# Nanobody recognition of a loop-rich site on 6-carboxy-5,6,7,8-tetrahydropterin synthase

A surface made mostly of loops asks a binder to cover nonpolar side chains while also satisfying the charges and exposed backbone groups between them. This site on the Phycisphaerae 6-carboxy-5,6,7,8-tetrahydropterin synthase posed that problem to a nanobody (VHH). All structures and binding outcomes described here were computed, and none was measured.

Target sequence: MDGPLSYTRNMFELEVSHRFSAAHAVTVGGVREELHGHDWRVTVTVRGPRLDEEDLLVDFHVVETSLKDVVAPFSGRTINGVPPFDRLHPTAERIAEHVATRLDPTIPEGCEIASVAVEEAPGCIARWLPAPK

Starting nanobody: EVQLQESGGGLVQAGGSLRLSCAASGSSFSLNVFGWYRQAPGKQREVVAVILVNGETLYVDSVKGRFTISRDNAKNTVYLQMNSLKPEDTAVYYCNVQSPLDPNLNEWGKGTLVTVSS

Modelled complex:
Amino acid sequence: MDGPLSYTRNMFELEVSHRFSAAHAVTVGGVREELHGHDWRVTVTVRGPRLDEEDLLVDFHVVETSLKDVVAPFSGRTINGVPPFDRLHPTAERIAEHVATRLDPTIPEGCEIASVAVEEAPGCIARWLPAPK
Amino acid sequence: EVQLQESGGGLVQAGGSLRLSCAASGSSFSLNVFGWYRQAPGKQREVVAVILVNGETLYVDSVKGRFTISRDNAKNTVYLQMNSLKPEDTAVYYCNVQSPLDPNLNEWGKGTLVTVSS
Repeated sequence: MDGPLSYTRNMFELEVSHRFSAAHAVTVGGVREELHGHDWRVTVTVRGPRLDEEDLLVDFHVVETSLKDVVAPFSGRTINGVPPFDRLHPTAERIAEHVATRLDPTIPEGCEIASVAVEEAPGCIARWLPAPK
Repeated sequence: EVQLQESGGGLVQAGGSLRLSCAASGSSFSLNVFGWYRQAPGKQREVVAVILVNGETLYVDSVKGRFTISRDNAKNTVYLQMNSLKPEDTAVYYCNVQSPLDPNLNEWGKGTLVTVSS
């Protein structure tokens, strides 16, 4: 009657945020807008069912460092023309996707990226989510 | 590796013009993205103009129509022609280079001071 349950009932999530300043220009309705600077905030949510021997899902410091490294080419500069934005428009949506793609290999097995949120201005957030399983 | 040296700053009266130059050393000049940025006292450094590898130029609204970014691949030099200068254009102007082939190549010049008097 009181056998062990073979499924995970709870998940852990960690959020790590990093802020950086960068300028971008996007195209709306076929018209390239002028450069605008933003104070960007990128938030990565990592989730998984198990903690390690120190009761950590992942080390916040490692995730934060990885996130900082991904956005370093943009920080204090202009995003346009810097890969992948030499070919893609540097929209908040595409920046979120870029962060998710670049961070994915750094996430330990058993964990996954639950979301990447990119805030380009207060209240203006684009969110990347993994495809439903 | 790329090193940048700005020149052409100085004191000018409002309504005047200046031309800034940024001499770039190193290889692959024509394959890089260049930009001009400025920092006024007590403010964050802000973008002014960018020239992409394909030659497209981008400007912030406050300078569009007054400033022109250009480059001369034969001289490995980027320019900022500044016309109709205003006191709010007073700042240290920095040149920046970024390589699309090496995203970690991202260098700044030492800056050149532009002062616009009323």

Residues were numbered sequentially along each chain, without an antibody numbering scheme. In the starting model, nanobody CDR2 and the nearby framework covered target L35 and formed salt bridges to R32 and E34. CDR1, CDR3 and other framework residues met the target stretch from P73 to P83. Each mutant was made from the working design, the best found up to that point, and compared with it.

## CDR3 and CDR2 against the target loops

Q98L, in CDR3, left predicted affinity essentially unchanged. The glutamine had hydrogen-bonded to the backbone of target P73 and rested against V82, whereas leucine made nonpolar contact with both. The added packing may have offset the lost bond. The mutation was not kept.

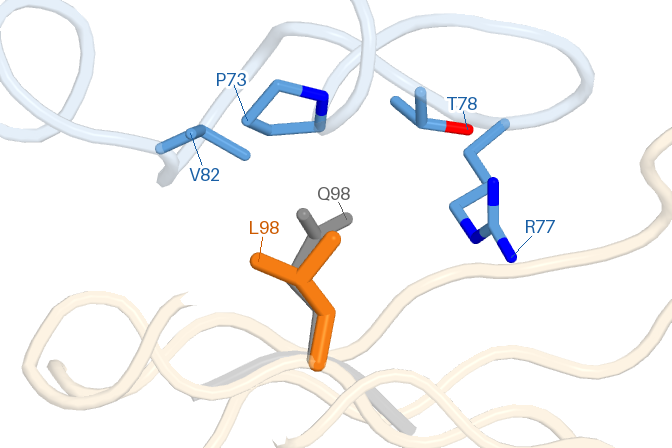
Q98L beside target P73, R77, T78 and V82, with the old side chain gray, the new one orange and the target's residues blue. The close-ups each come from a single predicted structure, whose polar contacts are dashed; only those that persist from model to model count as bonds in the text.

With L58I/Y59V in CDR2, predicted affinity fell sharply, and the complex could not be modelled with confidence. Nanobody L58 had lain among target A25, R32, L35 and N80, while Y59 had formed a backbone-to-backbone hydrogen bond with L35. Both replacements branch at the β-carbon, which could have crowded this region, but the mutant did not separate their effects.

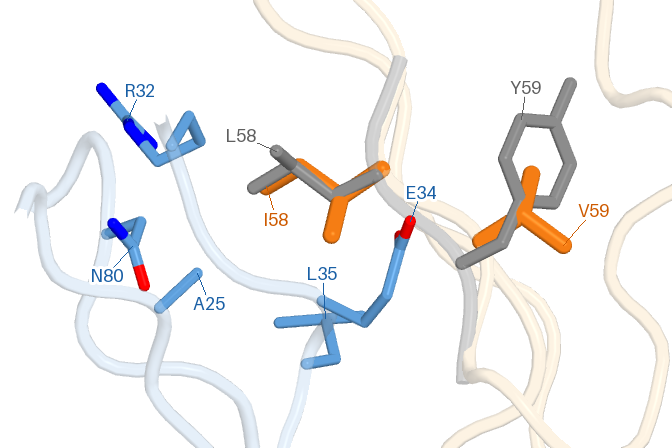
L58I/Y59V laid onto the earlier design's pose, with target A25, R32, E34, L35 and N80.

L52I, also in CDR2, lowered predicted affinity. Leucine had contacted target N80, but isoleucine met G81 instead, and framework V60 lost its contact with target L35. Because these side chains are isomers, the result pointed to shape as the likely cause.

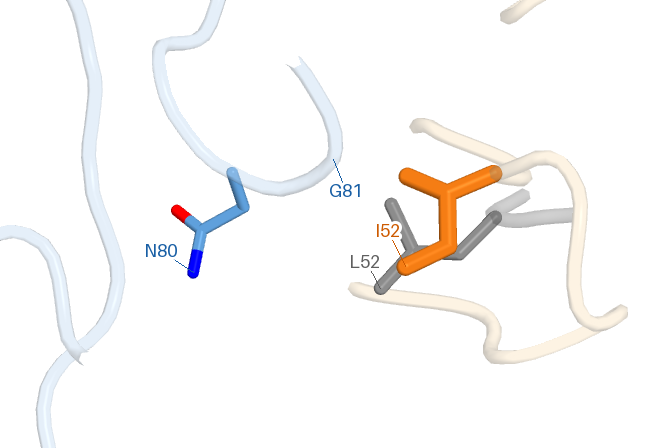
L52I near target N80 and G81.

L52F produced a large fall in predicted affinity and left the binding geometry uncertain. Phenylalanine kept the position nonpolar, but its rigid ring may not have suited the space that leucine occupied beside target N80. The starting sequence remained the working design.

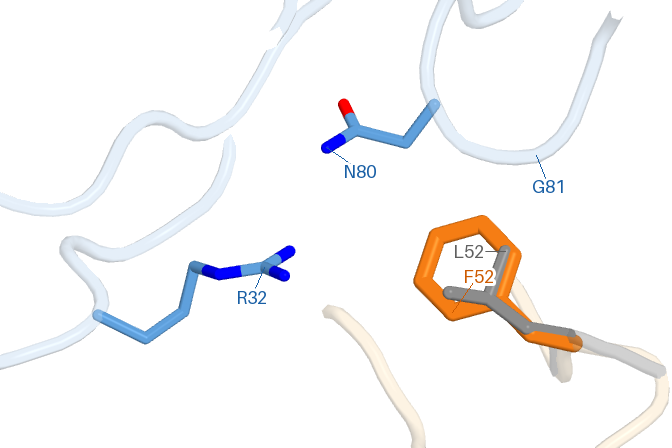
L52F superimposed on the earlier design's pose, with target R32, N80 and G81.

## CDR1 and the surface around target L35

Predicted affinity rose with the CDR1 mutant S28T/V33N. Position 28 made no persistent target contact as either serine or threonine. At position 33, valine had leaned on target G81, and asparagine hydrogen-bonded to that residue's backbone. Elsewhere, nanobody L58 lost its contact with target R32. Exposed backbone may be a poor neighbour for a branched nonpolar group, although the two mutations were not tested apart. This mutant became the working design.

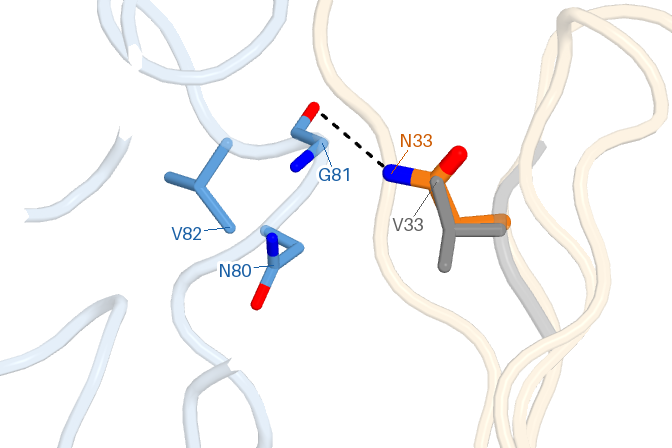
V33N beside target N80, G81 and V82.

L58E sent predicted affinity steeply down, and no reliable complex emerged. The leucine had covered target A25, L35 and N80. A carboxylate there would probably have had to shed water against a largely nonpolar patch, a cost that nearby target R32 apparently could not repay.

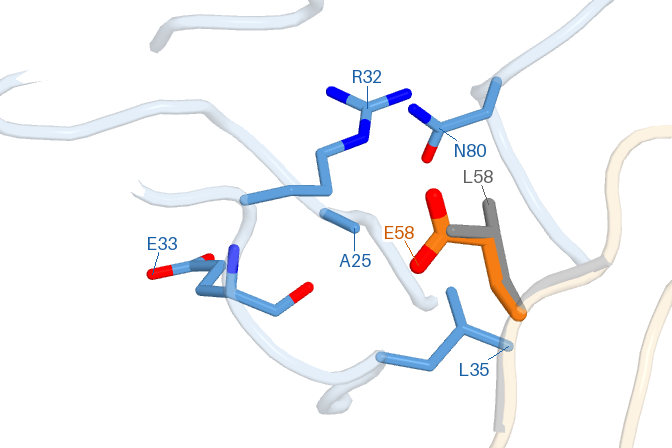
L58E placed on the earlier design's pose, among target A25, R32, E33, L35 and N80.

For V50F/Y59K in CDR2, the fall in predicted affinity was large. Valine had touched both target L35 and T78, but phenylalanine reached only T78. K59 preserved the backbone bond to L35. In CDR3, Q98 shifted from target V82 to R77 and the T78 backbone, P100 left P83, and N106 lost its hydrogen bond to R77. The larger ring may have displaced the binder, although a contribution from the lysine could not be excluded.

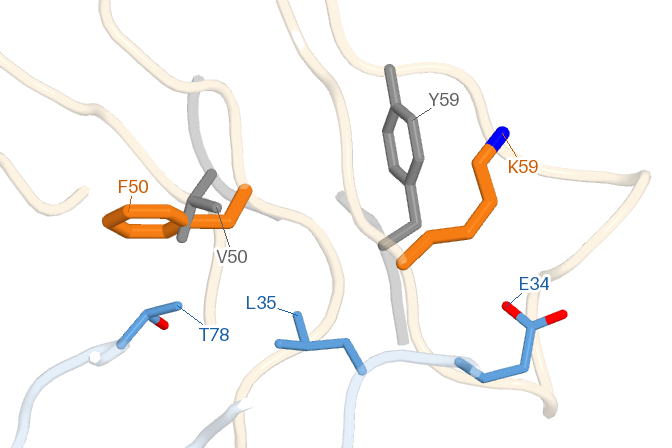
V50F/Y59K with target E34, L35 and T78.

L58F/Y59D greatly reduced predicted affinity. F58 retained the leucine's partners and added target R32. D59 kept the backbone bond to L35 but brought a negative charge close to target E34. Nanobody V50 also lost contact with L35, and Q98 with V82, while the T57 backbone gained a bond to R32. Charge repulsion and the bulk of the ring were both plausible causes, and the working design stayed as it was.

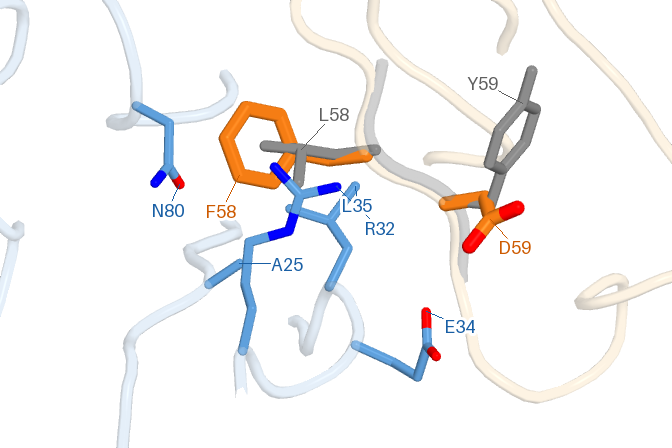
L58F/Y59D with target A25, R32, E34, L35 and N80.

## Target R32 and the N80 to P83 segment

E56R/Q98R, spanning CDR2 and CDR3, caused predicted affinity to fall heavily and yielded no dependable pose. Nanobody E56 had formed a salt bridge with target R32, so arginine replaced an attractive pair with a potentially repulsive one. The other arginine put a long cation where Q98 had met nonpolar target V82. Either change could have been costly.

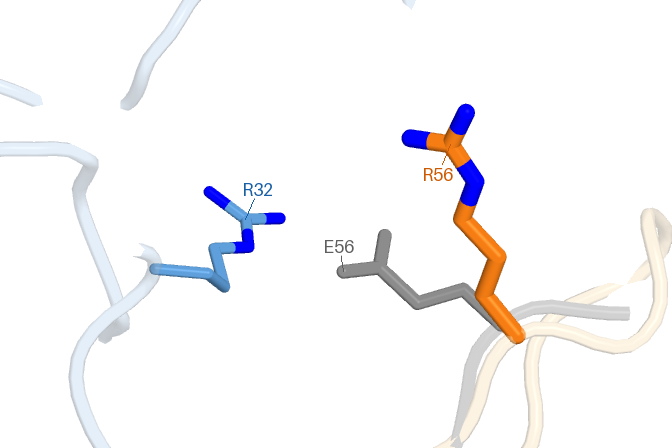
E56R overlaid on the earlier design's pose, beside target R32.

Predicted affinity fell with N33V/Q98L. Restoring valine exchanged the hydrogen bond to target G81 for simple packing, while L98 maintained the contact with V82. Since Q98L alone had been neutral in the starting design, valine at position 33 was the likelier cause. This also suggested that V33N had mattered more than S28T, which was still present here.

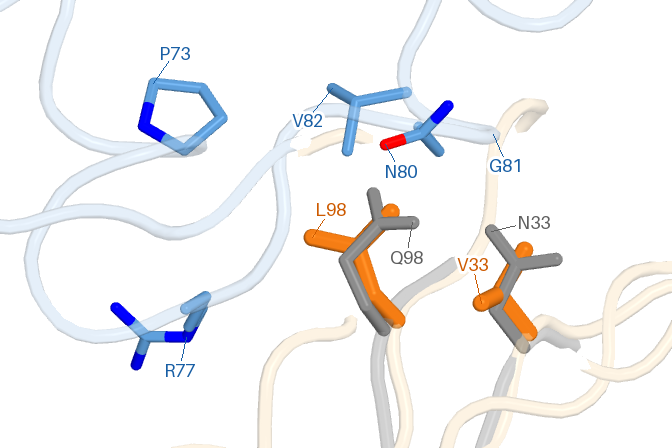
N33V/Q98L with target P73, R77, N80, G81 and V82.

L52T/P100W brought a severe drop in predicted affinity, with no trustworthy model of the complex. In the working design, L52 lay against target N80 and G81, and CDR3 residue P100 against P83. Threonine shortened the first side chain, while tryptophan added bulk at the second and removed proline's restraint on the loop. The loss could not be assigned to either alone.

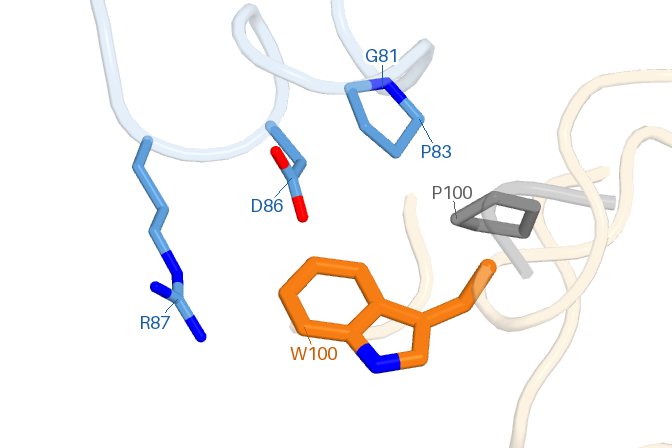
P100W near target G81, P83, D86 and R87.

Under L52E, predicted affinity again fell a long way, and the binder's placement was unresolved. Glutamate put a charge where leucine had covered target N80 and G81, which offer no positive counterpart. Together with the isoleucine and phenylalanine results, this suggested a need for both an uncharged side chain and leucine's particular shape.

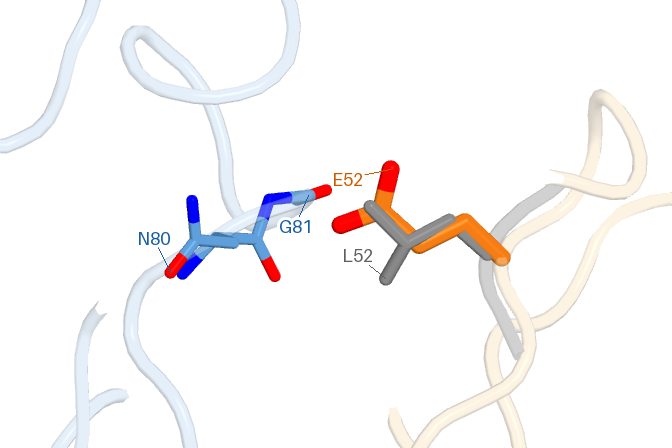
L52E set onto the earlier design's pose, next to target N80 and G81.

N33G made little difference to predicted affinity. Glycine lost the hydrogen bond to target G81 and had no lasting contact of its own. However, nanobody Q98 gained bonds to the backbones of target T78 and N80, and N96 settled against R77. The asparagine's bond was thus dispensable, perhaps because these contacts compensated, or because removing valine had been the main benefit. N33 was retained.

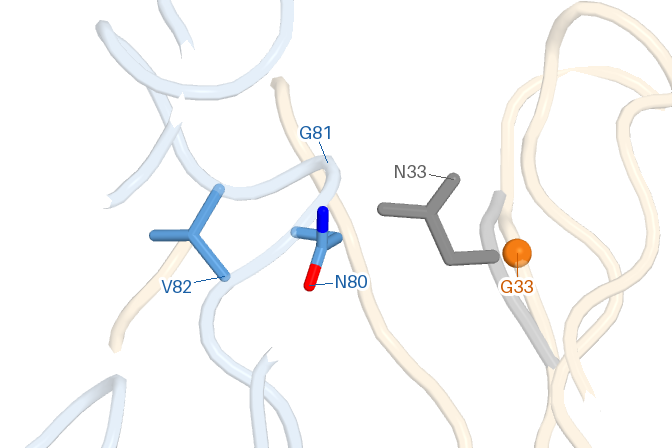
N33G beside target N80, G81 and V82.

N33D/P103F, in CDR1 and CDR3, lowered predicted affinity substantially. Aspartate only grazed target N80 and G81 and lacked the asparagine's hydrogen bond, while phenylalanine contacted target P73 as the proline had. Nanobody Y37, Q98 and P100 lost their packing against target R77, V82 and P83, respectively. Given the tolerance of glycine, the missing bond alone seemed an insufficient explanation. The new charge or an altered CDR3 conformation may have been responsible.

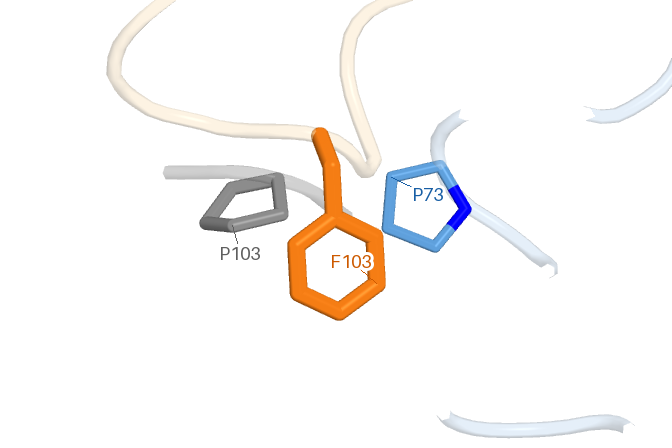
P103F next to target P73.

## Target L35 and R77

The CDR2 mutant V50P/L58W showed a steep fall in predicted affinity and could not be positioned reliably. Both original side chains had contacted target L35, with V50 also reaching T78 and L58 reaching A25 and N80. Proline removes a backbone hydrogen-bond donor and can distort a strand, and tryptophan is much larger than leucine, so either could have disrupted this cluster.

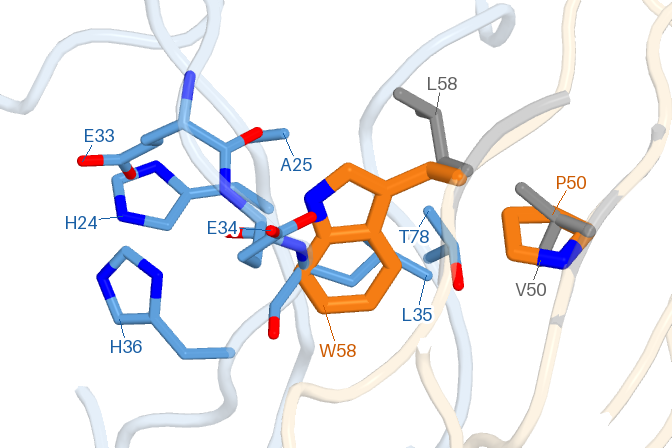
V50P/L58W mapped onto the earlier design's pose, with target residues including A25, E34, L35 and T78.

N96H, at the base of CDR3, raised predicted affinity. Asparagine had made only marginal contact with target R77, whereas histidine both lay against it and hydrogen-bonded to it. A neutral imidazole can accept a hydrogen bond while offering a flat surface to arginine, which probably explained the gain. Nanobody Y37, N106 and W108 also surrounded R77. The mutation was carried into the working design.

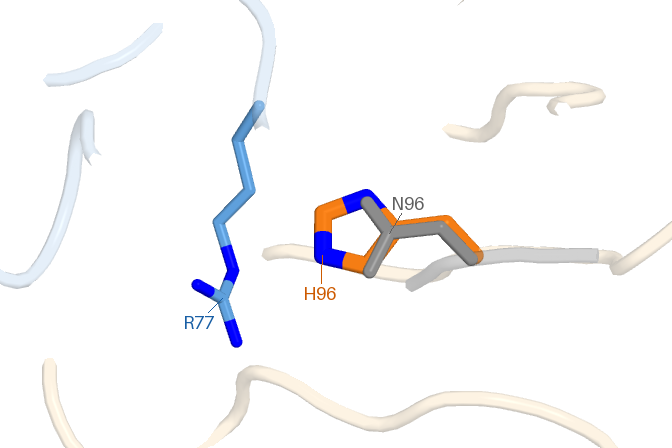
N96H beside target R77.

Predicted affinity held roughly steady with Y59V in CDR2. Valine made the same backbone-to-backbone hydrogen bond with target L35 as tyrosine, so the aromatic ring appeared unnecessary. This implicated L58I in the earlier L58I/Y59V loss, although that mutant had a different background. Y59V was not adopted.

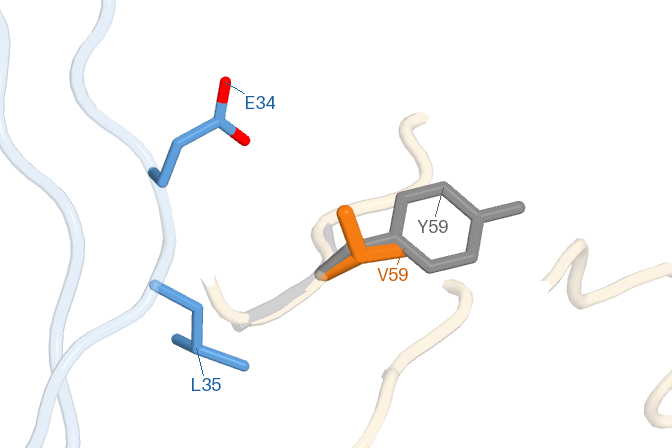
Y59V near target E34 and L35.

## What the target wants from a binder

The best design overall carried S28T/V33N/N96H. Its predicted affinity was far above that of the starting nanobody, and its interface was modelled with confidence.

Final nanobody: EVQLQESGGGLVQAGGSLRLSCAASGSTFSLNNFGWYRQAPGKQREVVAVILVNGETLYVDSVKGRFTISRDNAKNTVYLQMNSLKPEDTAVYYCHVQSPLDPNLNEWGKGTLVTVSS

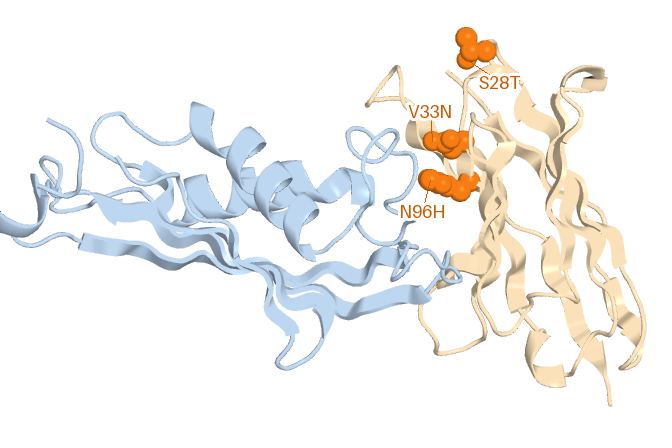
The final complex, with the target pale blue, the binder pale orange and side chains that differ from the start shown as orange spheres.

The predictions favored an aliphatic cluster around target L35, supplied by nanobody V47, V50, L58 and V60, with L52 beside target N80. Leucine was preferred to every alternative tried at positions 52 and 58. Position 50 also did best with its original valine, although it was changed only in pairs. Nearby, the modelled salt bridges from E56 to target R32 and from K64 to target E34 argued for keeping complementary charges.

At target R77, the predictions favored histidine at position 96, alongside the unaltered Y37, N106 and W108. Position 33, facing target G81, suited asparagine or glycine better than valine. Position 59 bonded through its backbone and tolerated valine, while position 98 accepted glutamine or leucine against target V82, with P100 covering P83.

The clearest changes to avoid were glutamate at 52 or 58 and isoleucine or phenylalanine at 52. Evidence from paired mutations also weighed, less certainly, against larger rings at 50, 58, 100 and 103, and against new charges that faced like charges or nonpolar surface.